Scientist: The target is a DUF4183 domain-containing protein from Bacillaceae.

Target sequence: MPAELIKLVLSASNTVSGDVNVSTVTDVAPIASRYAANVTALMILGGNTTIPATSFRDDNGNSLAAGGLPVPNTETVVNVYVNGVLQQGGLSTLSANNLLIRASILLGAPVVLEYLNFSNVTSASTATNTLAVDTVIDT

Starting minibinder: SNLLSLKEIEDVLADMLRERGITDEDEGFSKFVNFAQPYEEEIERGLTLDEAIALIEEFFKANQ

Folding the sequences together gives this model.
């Protein structure tokens, strides 16, 4: 009878137990910027009000340059206040160069642009586990 | 002389700007507002039609 190689046959069964727990911390701290102007006579033209960027002052009291109004992106909320009253979004059109309000505003009225920028929202997740592997060797 | 009211000046200047192809949504209105700032008190007191025309002509001369 021919001899054959006797092989050691090992099989391993692994059982994974335990949990994975994920804790997420989200920081929401939008950056608010405000730009203020007062309506002057020639801003009121043909039933509309056009306020150039150069007529706005920032939170530091500095006048903006031409083209200096921030252009909102998908992470920006822009609010327009006329005499301290928040206006509906459809009343105005904003560009880097001006704010167009589709109404005649009273001479001298304060207009405030508020930008809420959410680009610095962060989310950090920490995962912990109690995972264990139990190995059984069968012969 | 026959002074235009502030409302009449606003309408006349807007019409003259529009005749030259400038619209409210155009930066041209913003440029005109900036150009006219030194004259704001005179405009509030009233302009004749000839003065309003002169203001528009000076604006286009300076910005062309």

Colleague: Every structure and effect on binding here is a computational prediction, not a measurement.

Scientist: Binder Asp24 hydrogen-bonds to target Asn48 and touches target Leu100. With histidine in its place, is binding predicted to drop?

Colleague: Yes, it's predicted to drop. No reliable pose emerges; perhaps the ring cannot reproduce the small carboxylate's hydrogen bond. The starting design remains the current lead.

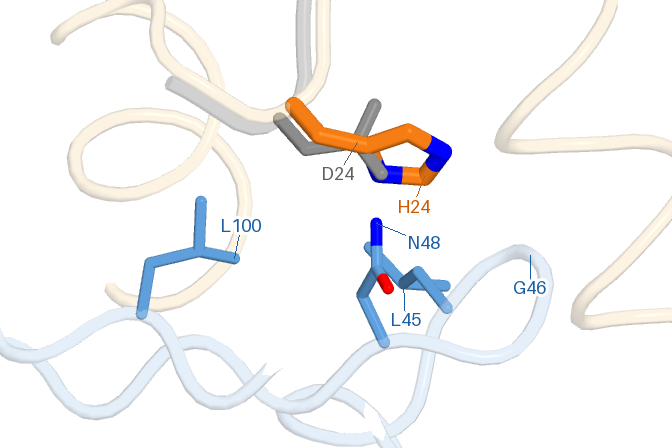
Histidine in place of binder Asp24 near target Asn48 and Leu100, with the old side chain gray, the new orange and target residues blue. In every panel, a dashed line is a polar contact in that particular model; a bond that most other predictions lack is treated as absent in the text.

Scientist: Binder Arg18 grazes target Leu45 and Gly46. Is lysine in its place likely to strengthen binding?

Colleague: No, it's predicted to be neutral. Lysine makes no lasting contact, suggesting that those glancing touches matter little. Arg18 stays.

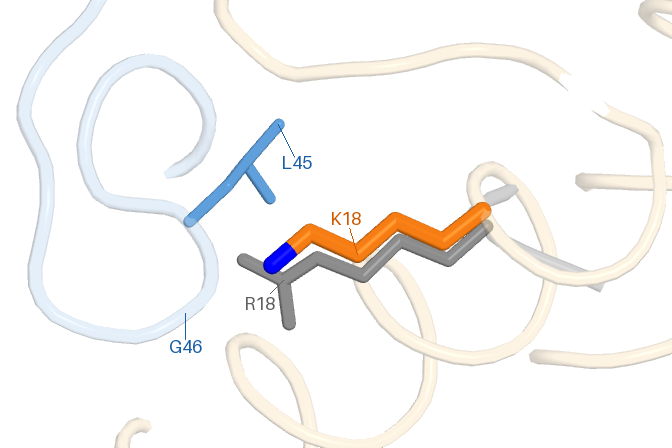
Lysine in place of binder Arg18, near target Leu45 and Gly46.

Scientist: With glutamine in place of binder Glu8, which sits off the interface, how does the mutant compare?

Colleague: It's predicted to bind comparably. Glutamine doesn't engage the target either, which probably explains it. Glu8 stays.

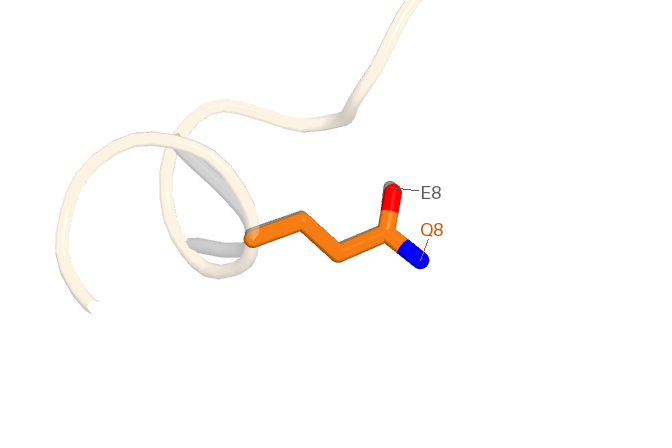
Glutamine in place of binder Glu8, with no target residue nearby.

Scientist: Take leucine in place of binder Glu10, and tryptophans in place of Asp24, Ile43 and Glu44. On the target, the first touches Ile44, the second Asn48 and Leu100, the third Leu42, and the fourth brushes Ala41 and Leu107. Favourable or unfavourable?

Colleague: Unfavourable, by prediction, with no dependable pose. The large rings may crowd the interface, but no single change can be blamed.

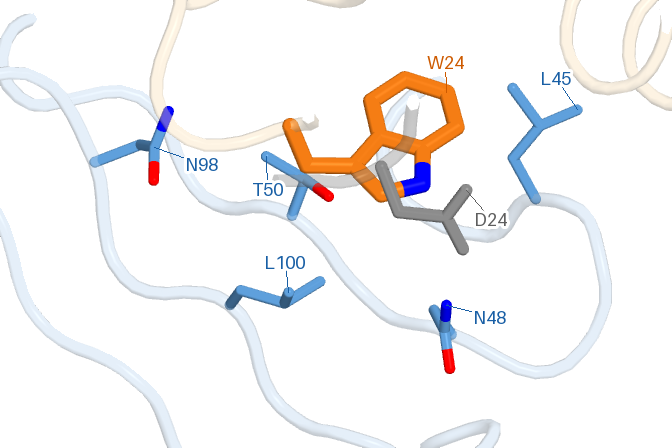
Tryptophan in place of binder Asp24, near target Asn48 and Leu100.

Scientist: Would methionine in place of binder Glu10, which rests against target Ile44, improve on the current lead?

Colleague: No, it's a predicted setback. The binder's placement becomes uncertain, so the contacts offer no explanation.

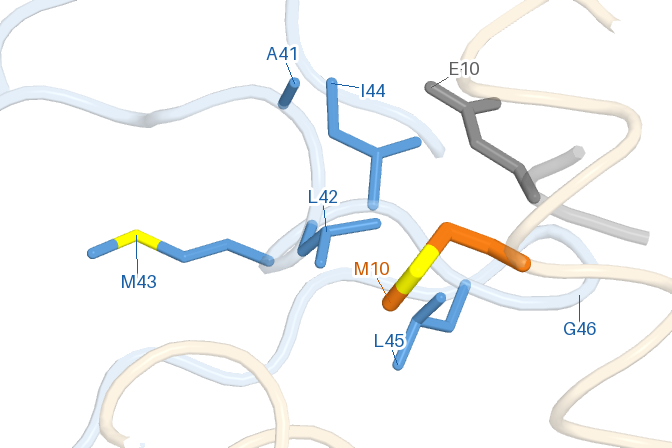
Methionine in place of binder Glu10, overlaid on the earlier pose near target Ile44 and Leu45.

Scientist: Assume tyrosine in place of binder Ala14, arginine for Phe29, histidine for Val33 and asparagine for Glu44. The first two touch target Leu45, the third target Met43 and Pro52, and the last skims target Ala41 and Leu107. Is binding predicted to drop?

Colleague: Yes, a drop is predicted, with no clear pose. Polar groups probably suit this hydrophobic patch poorly, though their effects can't be separated.

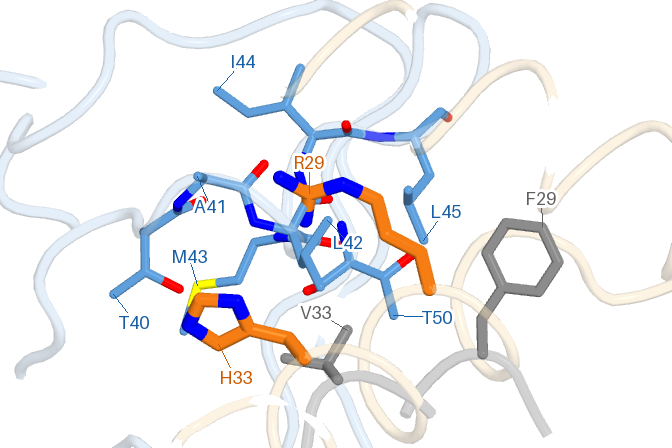
Histidine and arginine in place of binder Val33 and Phe29, overlaid on the earlier pose near target Met43 and Leu45.

Scientist: Binder Ser30, in the second helix, touches target Asn98. Is methionine in its place likely to strengthen binding?

Colleague: Yes, the predicted gain is large, and this becomes the current lead. Met30 lies across Thr50, Asn98 and Leu100 on the target's strands, probably covering surface that serine is too short and polar to bury. The pose also shifts: binder Leu6 gains target Leu42 and Leu45, and binder Glu10 moves from target Ile44 to Leu45. Binder Ala14 leaves target Leu45, and binder Asp24 loses its hydrogen bond.

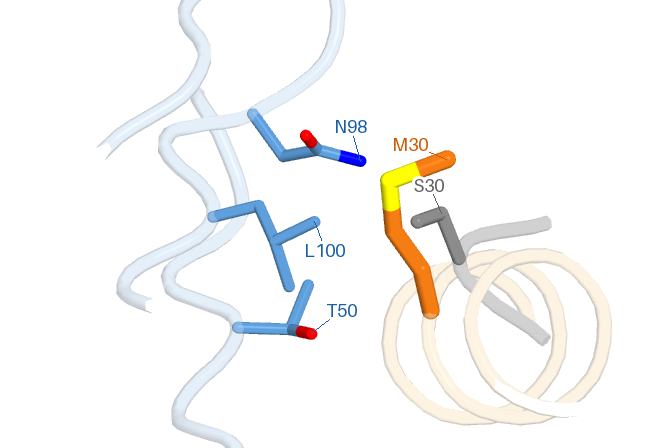
Methionine in place of binder Ser30 near target Thr50, Asn98 and Leu100, with the old binder overlaid on the new pose.

Scientist: Consider methionine in place of binder Leu6, lysine for Glu10, leucine for Gln37 and isoleucine for Glu44. On the target, the first covers Ala41, Leu42 and Leu45; the second touches Leu45 and hydrogen-bonds to Gly46's backbone; the third meets Pro52; the fourth grazes Ala41. How does this compare?

Colleague: It's predicted to bind far worse, without a settled pose. Lysine cannot accept a hydrogen bond as glutamate can, which may contribute.

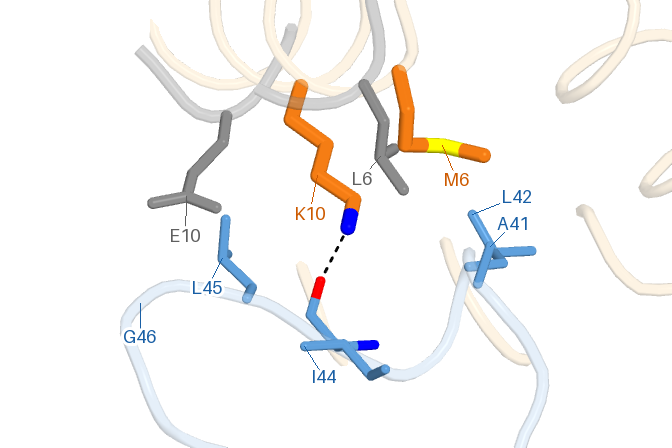
Methionine and lysine in place of binder Leu6 and Glu10, near target Leu42, Leu45 and Gly46.

Scientist: Now tyrosine in place of binder Phe29, tryptophan for Gln37, lysine for Glu40 and leucine for Phe60. On the target, the first touches Leu45 and Gly46, the second Pro52, and the third Leu42 and, with a hydrogen bond, Thr40. The fourth has no lasting contact. Favourable or unfavourable?

Colleague: Favourable in the prediction, so all four enter the current lead. Tyr29 keeps the same partners, Trp37 spreads over target Leu42, Met43 and Pro52, Lys40 only brushes target Leu42, and Leu60 stays clear. Binder Glu44 gains target Ala41 and a backbone hydrogen bond to target Leu42, while binder Val33 and Ala36 lose target Met43 and Leu42, respectively. The broad tryptophan ring plausibly suits that nonpolar surface, but its contribution isn't isolated.

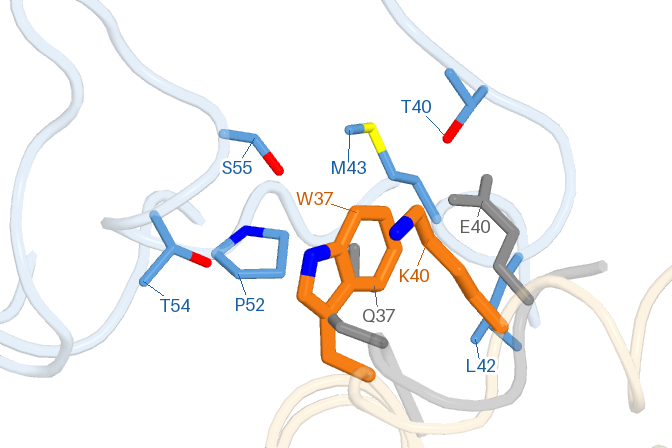
Tryptophan and lysine in place of binder Gln37 and Glu40, near target Thr40, Leu42, Met43 and Pro52.

Scientist: Would valine in place of binder Ala52, off the interface in the fourth helix, be an improvement?

Colleague: No, it's predicted to be a lateral move, and isn't kept. Valine also stays clear. Binder Leu6 loses target Leu45 and binder Glu44 loses its new contacts, apparently at little cost.

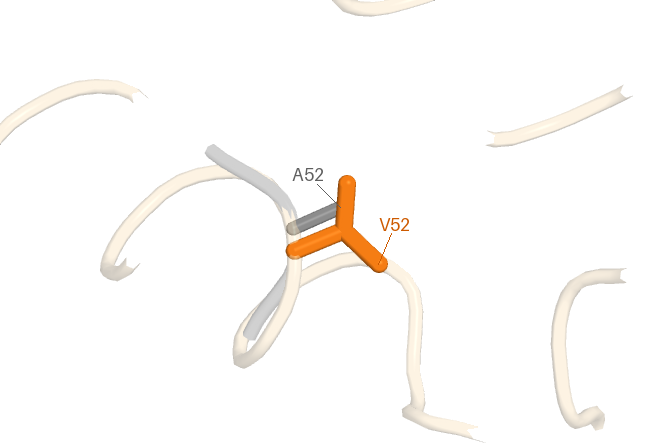
Valine in place of binder Ala52, with no target residue nearby.

Scientist: Assume leucine in place of binder Asn34, which touches target Asn98. Is binding predicted to drop?

Colleague: No, it's predicted to rise, making this the current lead. Leu34 keeps that contact and adds target Pro52, which binder Val33 gives up. A nonpolar side chain probably fits the proline ring better than an amide does.

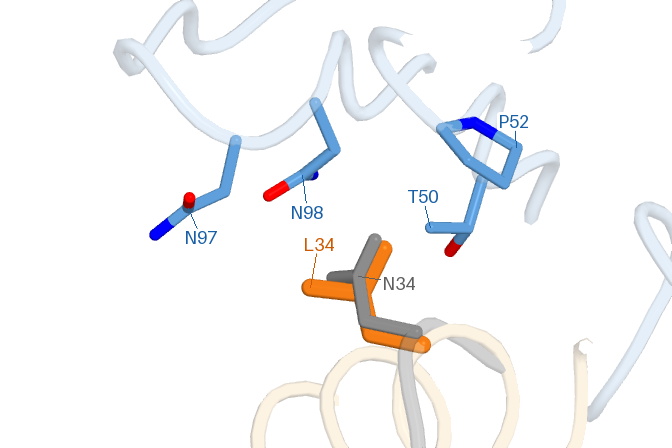
Leucine in place of binder Asn34, near target Pro52 and Asn98.

Scientist: Binder Glu10 touches target Leu45 and hydrogen-bonds to target Gly46's backbone. Is tyrosine in its place likely to strengthen binding?

Colleague: No, it's expected to weaken it. Tyr10 lies against target Leu42 and Leu45, bonding to Leu42's backbone instead. With methionine also faring worse earlier, the carboxylate seems more useful here than added hydrophobic bulk.

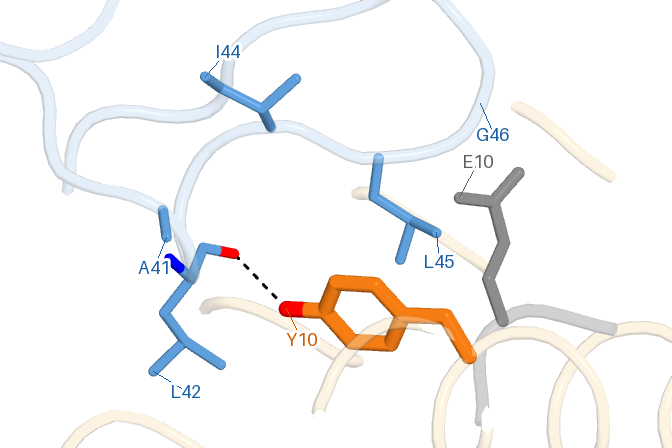
Tyrosine in place of binder Glu10, near target Leu42, Leu45 and Gly46.

Scientist: Combine tyrosine in place of binder Glu10 with glutamine for Asp26, serine for Leu34 and phenylalanine for Ile43. The aspartate hydrogen-bonds to target Asn48, the leucine touches target Pro52 and Asn98, and the isoleucine target Leu42. How does that compare?

Colleague: Predicted binding is far worse. Tyr10 behaves as before, Gln26 bonds to target Asn48 and Gly46's backbone, and Phe43 retains target Leu42. Ser34 bonds to target Asn98 but abandons Pro52. Extra hydrogen bonds apparently don't ensure a better interface, though the blame can't be apportioned.

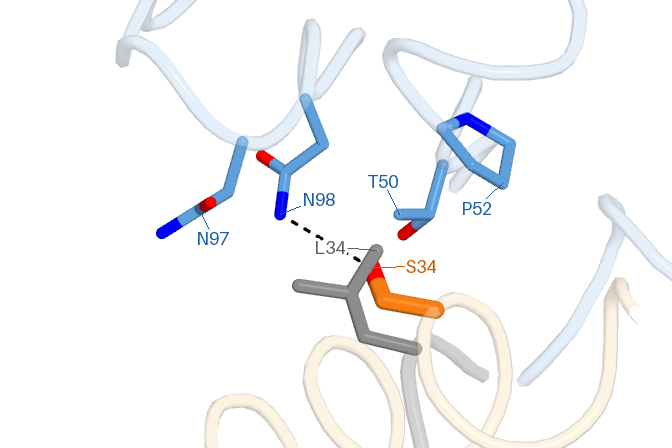
Serine in place of binder Leu34, near target Pro52 and Asn98.

Scientist: Take asparagine in place of binder Asp26 and Phe32, aspartate for Val33 and arginine for Trp37. On the target, the first bonds to Asn48, the second touches Leu45, the third Leu45 and Thr50, and the fourth Leu42, Met43 and Pro52. Favourable or unfavourable?

Colleague: Strongly unfavourable, by prediction, with no trustworthy pose. Burying charges against hydrophobic residues is costly, which may be part of the reason.

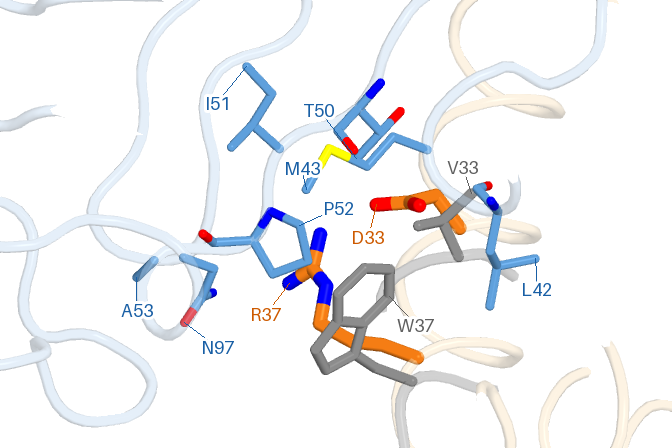
Arginine and aspartate in place of binder Trp37 and Val33, overlaid on the earlier pose near target Leu42, Met43, Thr50 and Pro52.

Scientist: Consider glutamine in place of binder Leu6, tyrosine for Met30, histidine for Leu34 and valine for Ala36. The first covers target Ala41, Leu42 and Leu45, the next two lie on the target's strands, and the last skims target Leu42. An improvement?

Colleague: No, a large predicted setback, and the pose is unresolved. Added polarity and altered shapes may together spoil the packing.

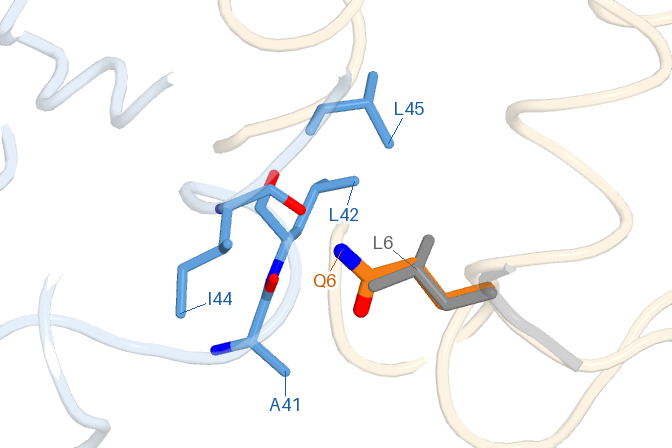
Glutamine in place of binder Leu6, overlaid on the earlier pose near target Ala41, Leu42 and Leu45.

Scientist: Assume only tyrosine in place of binder Leu6, on that same patch. Is binding predicted to drop?

Colleague: No, it's predicted to stay level. Tyr6 loses target Ala41, keeps Leu42 and Leu45, and hydrogen-bonds to Leu42's backbone. The ring seems an adequate substitute, but Leu6 stays.

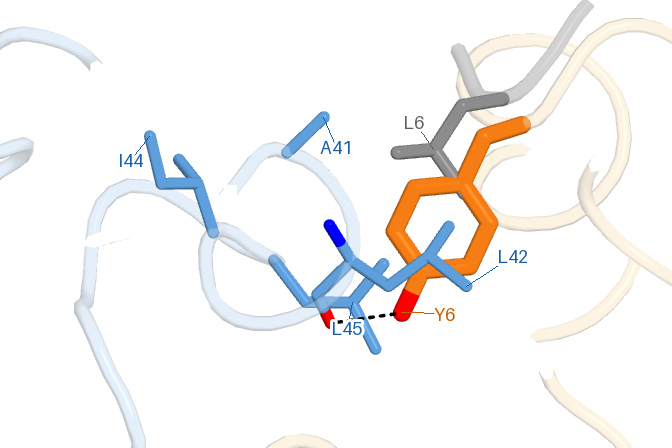
Tyrosine in place of binder Leu6, near target Ala41, Leu42 and Leu45.

Scientist: Binder Val33 sits against target Leu45 and Thr50. Is serine in its place likely to strengthen binding?

Colleague: No, it's predicted to weaken it greatly. Ser33 trades both contacts for a hydrogen bond to target Leu42's backbone, and binder Met30 loses target Asn98. Nonpolar packing here appears worth much more than that bond.

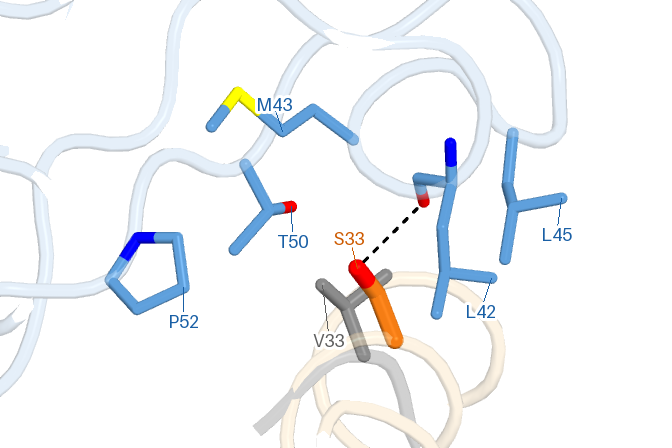
Serine in place of binder Val33, near target Leu42, Leu45 and Thr50.

Scientist: With just glutamine in place of binder Asp26, the hydrogen-bond partner of target Asn48, how does the mutant compare?

Colleague: It's predicted to bind far worse, with no reliable placement. Glutamine could still make that bond in the earlier combination, so aspartate's charge or shorter reach may be what matters.

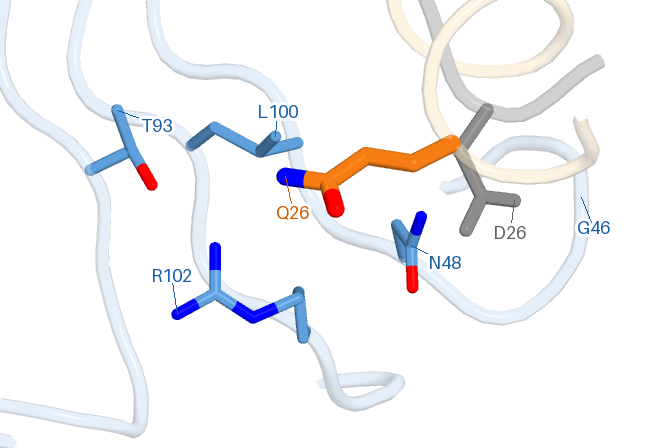
Glutamine in place of binder Asp26, overlaid on the earlier pose near target Asn48 and Arg102.

Scientist: Take isoleucine in place of binder Leu6, glutamine for Leu13, glutamate for Tyr29 and histidine for Lys40. On the target, the first covers Ala41, Leu42 and Leu45, the second grazes Leu45, the third touches Leu45 and Gly46, and the fourth brushes Leu42. Favourable or unfavourable?

Colleague: Very unfavourable in the prediction, and no convincing pose forms. Surrounding target Leu45 with polar groups is a possible cause, though none is tested alone.

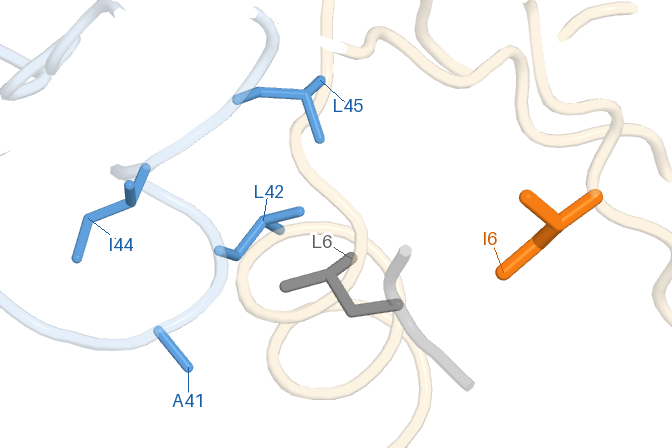
Isoleucine in place of binder Leu6, overlaid on the earlier pose near target Ala41, Leu42 and Leu45.

Scientist: Which design is best overall?

Colleague: The current lead, carrying Tyr29, Met30, Leu34, Trp37, Lys40 and Leu60. Its interface is confidently modelled, and it's predicted to bind far better than the start.

Final sequence: SNLLSLKEIEDVLADMLRERGITDEDEGYMKFVLFAWPYKEEIERGLTLDEAIALIEEFLKANQ

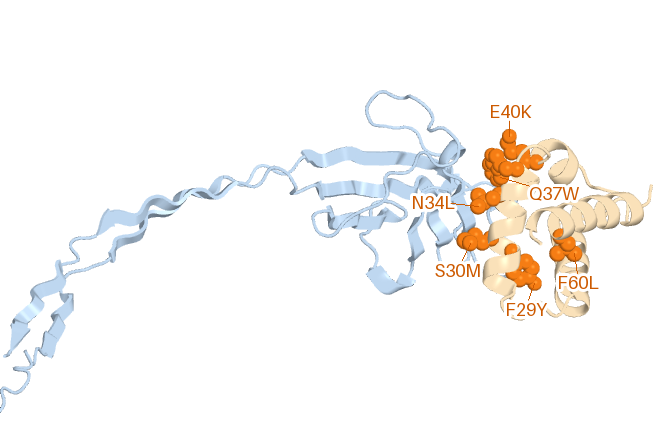
The final complex, with the target pale blue, the binder pale orange and side chains that differ from the start as orange spheres.

Scientist: What does this target want from a binder?

Colleague: The predictions favour a hydrophobic face on the binder's second helix. Long, flexible Met30 covers target Thr50, Asn98 and Leu100, and Leu34 meets target Pro52; each helps as a single change. Binder Val33 supplies compact nonpolar packing against target Leu45 and Thr50. Aromatic Tyr29 and Phe32 adjoin target Leu45, and binder Trp37 covers target Leu42, Met43 and Pro52, though evidence for those three comes from combined changes.

From the neighbouring helices, binder Leu6 and Ile43 flank target Leu42, with tyrosine tolerated at position 6. Two binder acids are also favoured: Glu10 for target Gly46's backbone and Asp26 for target Asn48. The predictions argue against replacing those acids, putting charges on the hydrophobic face, or trading its packing for extra hydrogen bonds.